# Changing a minibinder against TusB/DsrH, one residue at a time

The target was the sulfur relay protein TusB/DsrH from Vibrio, or possibly one domain of it.

Target sequence: MLHIIKSVAALDDAMALYSEQDDVLLIEDAVYAANPQHKAFSKVKAPSVFALQSDIEARGMSNRISPSIEVIGYAGFVELTAKQAKSLTWD

Starting binder: MSEEERLRIEYVKALIQGRPVSEEVNKKYGGPGPPLQFGRMNLREVVEVLRVLHRLVGLSIEELVRIVRENAEDYDEEILRRAEEILLEELRQ

Every structure and binding outcome here was computed, and none was measured.

## 1. Arg40→Lys

The binder's Arg40 sat in a loop and only grazed target Tyr74. In silico, the Arg40→Lys candidate's affinity was on par with the starting design, which remained the reference. Lysine made the same faint contact, so either positive side chain seemed acceptable.

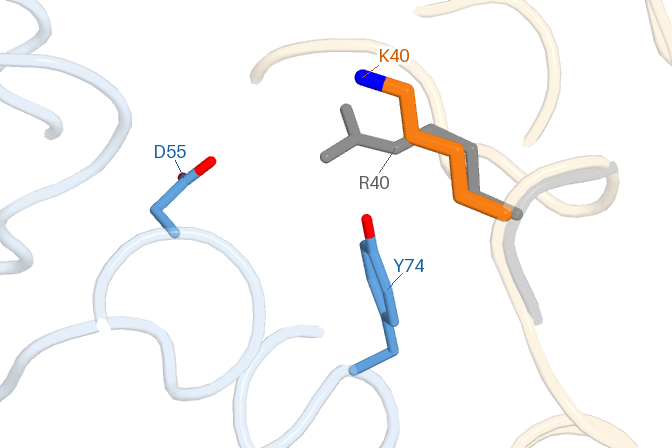
Arg40→Lys, with the old side chain in gray, the new one in orange, and target Asp55 and Tyr74 in blue. Here and below, any dashes link polar atoms that lie close in one sampled model; the text follows the consensus of the predictions, so the two can differ.

## 2. Tyr29→His

Tyr29, in the binder's second helix, brushed target Thr81 and Ala82. Relative to the reference, Tyr29→His was predicted to leave complex formation about the same, and it was not kept. Histidine also reached target Gln84, but its contacts were probably all too light to matter.

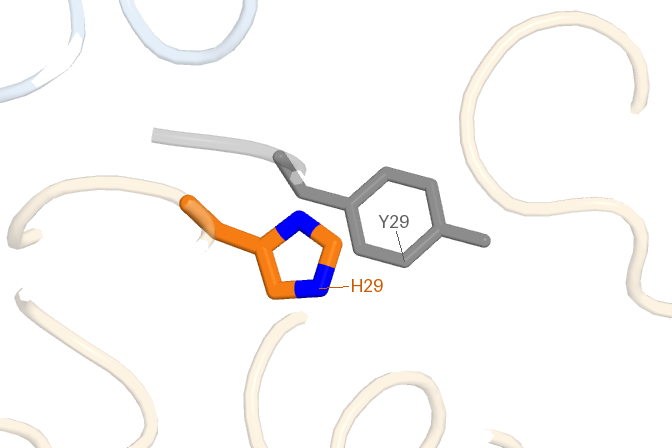
Tyr29→His, with no target residue near enough to be drawn.

## 3. Asn26→Met

In the same binder helix, Asn26 lightly touched target Ala85 and Lys86. With Asn26→Met, modelled affinity was neither gained nor lost, so the reference stood. Methionine grazed only Ala85. Elsewhere, binder Leu15 settled against target Phe77 and Val78, and binder Leu56 against Val78, with no evident benefit.

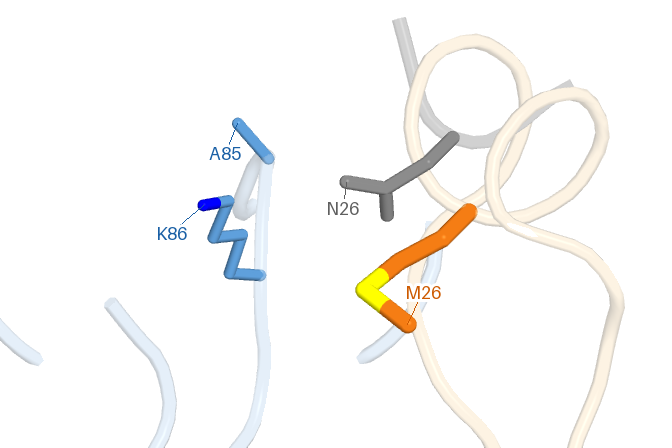
Asn26→Met beside target Ala85 and Lys86.

## 4. Val49→Met

Val49, in the binder's third helix, rested against target Tyr74 and Ala75. The Val49→Met candidate's computed affinity declined relative to the reference. The methionine could not be placed reliably, so its contacts were unknown. A long side chain may have fitted poorly where compact valine sat.

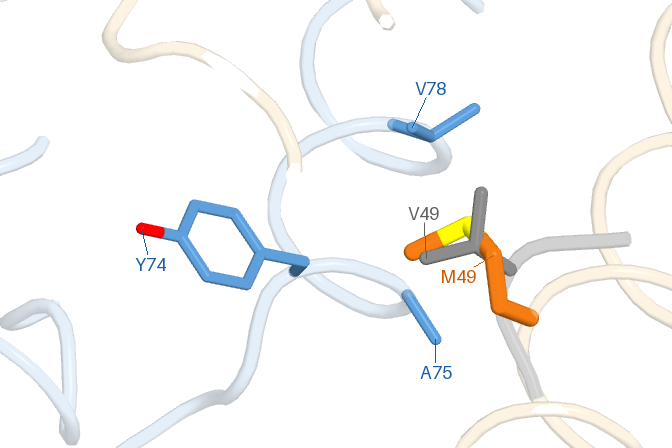
Val49→Met with target Tyr74, Ala75 and Val78.

## 5. Val52→Met

One turn along, binder Val52 lay against target Val78 and Glu79. In the prediction, Val52→Met seemed to leave complex formation unaffected, and valine stayed. Methionine met the same partners, suggesting that this site had room for extra length but did not reward it.

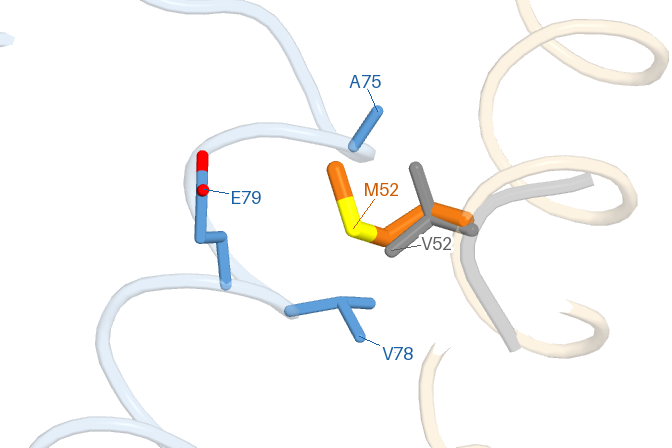
Val52→Met with target Ala75, Val78 and Glu79.

## 6. Leu56→Phe

Farther along that helix, binder Leu56 leaned on target Ala82. As a result of Leu56→Phe, predicted affinity was lost. No dependable placement emerged for the phenylalanine, leaving only the guess that a rigid ring was too bulky against the target's helix.

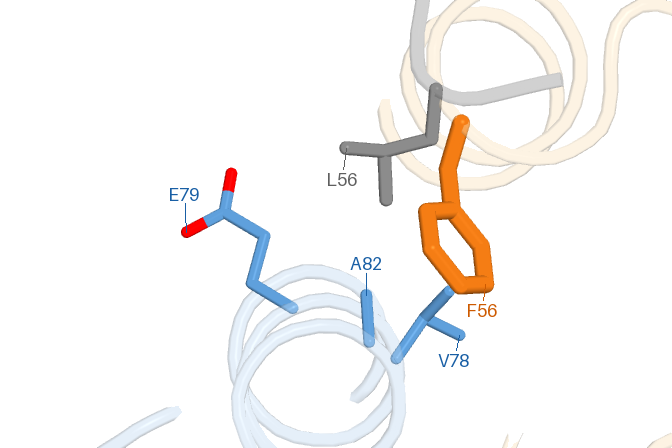
Leu56→Phe with target Val78, Glu79 and Ala82.

## 7. Gly31→Ser

The binder's loop residue Gly31 skimmed target Thr81, Ala85, Lys86 and Ser87. In silico, Gly31→Ser improved affinity, and this candidate became the reference.

Serine nestled against target Lys86 and formed a backbone hydrogen bond to Ser87, while binder Leu53 lost its packing with target Val78. Serine is less flexible than glycine yet still small, so it may have steadied the loop along the target's strand.

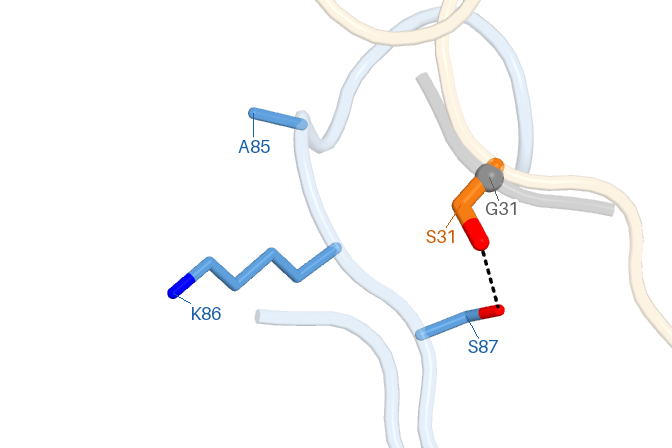
Gly31→Ser beside target Ala85, Lys86 and Ser87.

## 8. Gln37→Leu

Gln37, in a binder loop, made marginal contact with target Tyr74. Relative to the reference, Gln37→Leu was predicted to disfavor complex formation. Leucine's contact was just as marginal, so the change probably gave up a polar group without burying much hydrophobic surface.

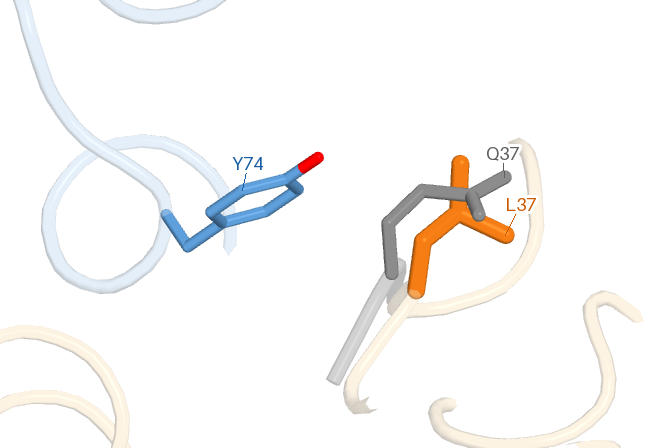
Gln37→Leu near target Tyr74.

## 9. Tyr11→Phe

Tyr11, in the binder's first helix, just reached target Thr81 and Ala82. Tyr11→Phe, which removed the hydroxyl, cost modelled affinity. Phenylalanine had no consistent target contact, suggesting that the hydroxyl had supplied the reach. New packing of binder Leu53 with target Val78, and binder Leu56 with target Glu79, did not compensate.

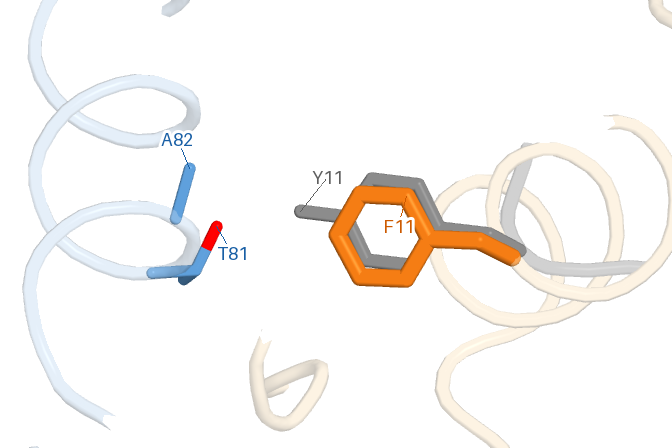
Tyr11→Phe with target Thr81 and Ala82.

## 10. Gln37→Val

Gln37→Val put a short, branched side chain where the binder's glutamine had grazed target Tyr74. Computed affinity fell below that of the reference. Valine also only grazed the ring, so the contacts did not explain the loss. Together with the leucine result, it hinted that this loop position preferred a polar residue.

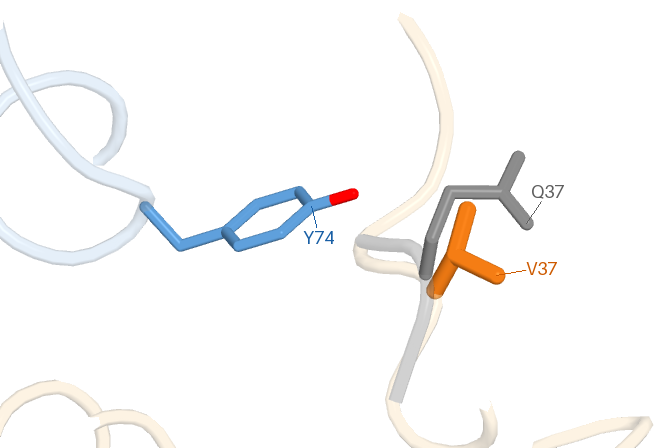
Gln37→Val near target Tyr74.

## 11. Glu45→Met

Glu45, in the binder's third helix, also brushed target Tyr74. In the model, Glu45→Met seemed to disfavor complex formation. Methionine engaged the ring no more closely, although binder Leu53 and Leu56 gained packing with target Val78 and Glu79, respectively. A charged residue may have better suited this spot at the rim of the interface.

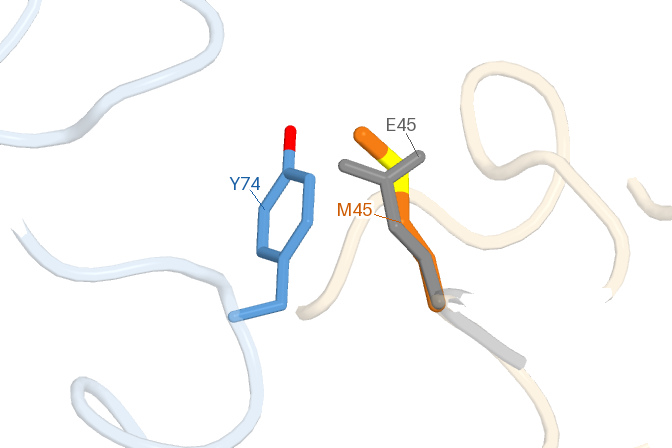
Glu45→Met near target Tyr74.

## 12. Glu48→Asp

Binder Glu48, in the same helix, made slight contact with target Ala75. As a result of Glu48→Asp, predicted affinity was gained, and Asp48 joined Ser31 in the reference. Aspartate kept both the charge and the slight contact. Its shorter side chain has less freedom to lose on binding, which might have helped, but the contacts offered no explanation.

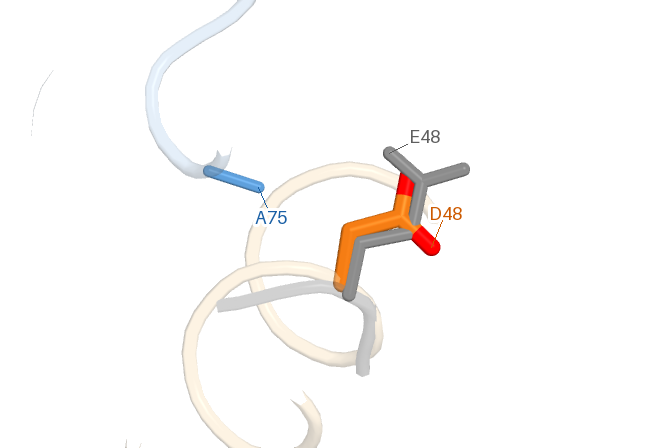
Glu48→Asp beside target Ala75.

## 13. Arg55→Val

Arg55, in the binder's third helix, formed a salt bridge with target Glu79. In silico, the Arg55→Val candidate's affinity declined sharply relative to the reference. Short, uncharged valine held no lasting contact with the target, making the lost charge pair the likely cause.

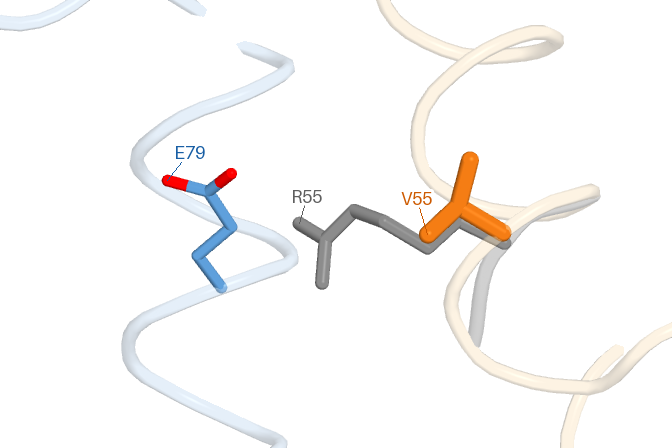
Arg55→Val with target Glu79.

## 14. Leu15→Phe

Leu15, in the binder's first helix, lightly touched target Val78 and Thr81. Leu15→Phe was predicted to strongly disfavor complex formation. The ring pressed against target Thr81 and binder Leu53 regained target Val78, but binder Ser31 lost its packing with target Lys86. The added bulk may have disturbed the loop's seat on the strand, outweighing the new contacts.

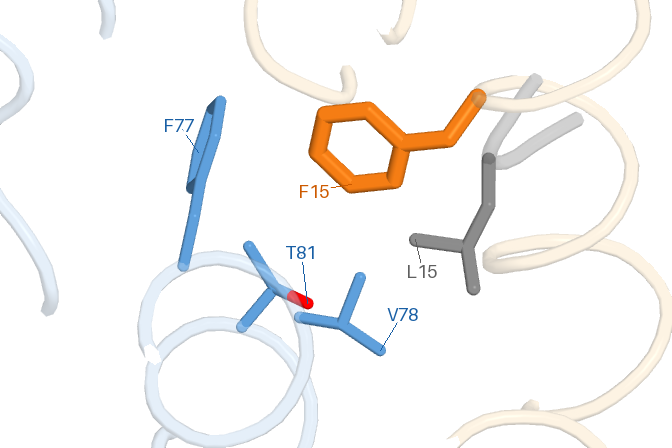
Leu15→Phe with target Phe77, Val78 and Thr81.

## 15. Pro32→Val

The binder's loop residue Pro32 made a backbone hydrogen bond to target Ser87. With Pro32→Val, a great deal of modelled affinity was gained, and Val32 was carried forward alongside Ser31 and Asp48.

Valine kept that bond, and the main differences appeared next door. Binder Ser31 gained hydrogen bonds to the backbone of target Thr81 and Gln84, including a backbone-to-backbone bond with Gln84. It gave up its own backbone bond to Ser87, and binder Val49 lost its packing with target Ala75. Proline's ring restricts the backbone, so removing it plausibly let the loop settle into a better bonding geometry.

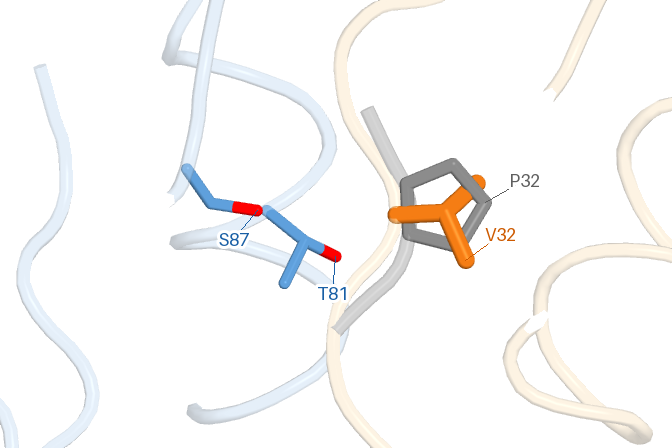
Pro32→Val with target Thr81 and Ser87.

## 16. Val49→Ala

In the new reference, binder Val49 still rested on target Tyr74. The Val49→Ala candidate's computed affinity declined. Alanine made no stable target contact, and binder Pro34 lost its packing with target Phe77. Since methionine had also fared worse, valine's intermediate size appeared to suit the site.

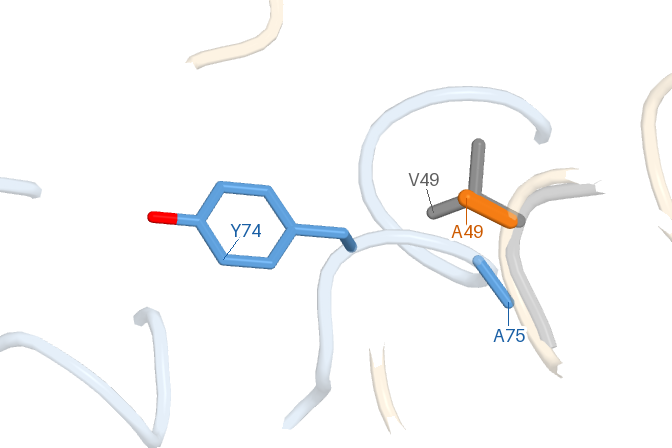
Val49→Ala with target Tyr74 and Ala75.

## 17. Gly33→Ser

Gly33, in the binder's loop, skimmed target Ile4, Thr81 and Ser87. Relative to the reference, Gly33→Ser was predicted to disfavor complex formation by a wide margin. Serine did lodge against target Phe77, but the loop may have needed glycine's small size or its unusual backbone angles here.

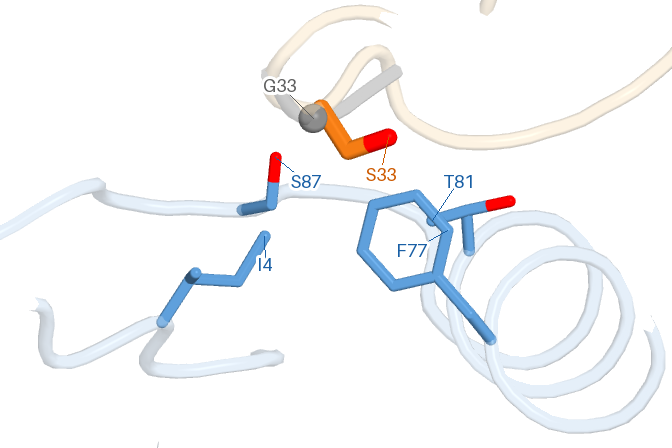
Gly33→Ser with target Ile4, Phe77, Thr81 and Ser87.

## 18. Tyr29→His

Tyr29→His came up again, now in a binder whose Tyr29 brushed only target Ala82. Predicted affinity was neither gained nor lost, and tyrosine stayed. Histidine kept that light touch, while binder Leu53 and Leu56 picked up packing with target Val78 and Glu79, respectively. The position again seemed to accept either ring.

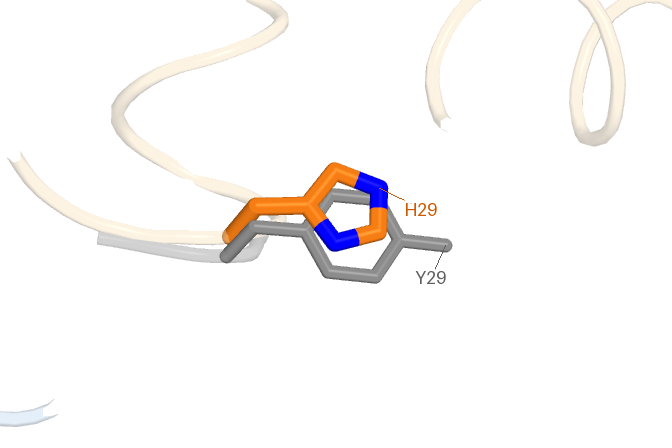
Tyr29→His, with no target residue within drawing distance.

## What the predictions favored

The best design carried Gly31→Ser/Pro32→Val/Glu48→Asp. It was predicted to bind far better than the start, with a confidently modelled interface.

Final binder: MSEEERLRIEYVKALIQGRPVSEEVNKKYGSVGPPLQFGRMNLREVVDVLRVLHRLVGLSIEELVRIVRENAEDYDEEILRRAEEILLEELRQ

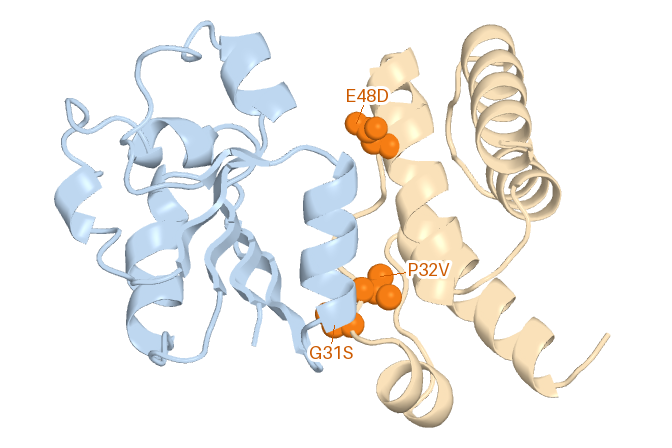
The final complex, with the target in pale blue, the binder in pale orange, and the side chains changed from the start as orange spheres.

The predictions favored a binder loop that hydrogen bonded along the target. Binder Ser31 bonded to the backbone of target Thr81 and Gln84 and lay against Lys86 and Ser87. The backbone of binder Val32 held target Ser87, and nearby binder Asn26 bonded to the backbone of target Ala85. The preferred loop had a small polar residue at 31, valine over proline at 32, and glycine at 33.

They also favored moderately sized nonpolar side chains over the target's hydrophobic surface. Binder Pro34 covered target Ile4 and Phe77, binder Leu36 covered Phe77 and Val78, and binder Met41 and Val49 met Tyr74. Binder Val52, where methionine was tolerated, spanned target Ala75, Val78 and Glu79. Around this patch, the binder did best with Arg55 paired to target Glu79, Glu45 lying against target Tyr74, glutamine at 37 and aspartate at 48.

The changes most worth avoiding in the binder, by these predictions, were losing the Arg55 salt bridge, putting a ring at 15 and giving 33 a side chain. Smaller penalties came from resizing Val49, placing phenylalanine at 56, removing the Tyr11 hydroxyl, and making 37 or 45 hydrophobic.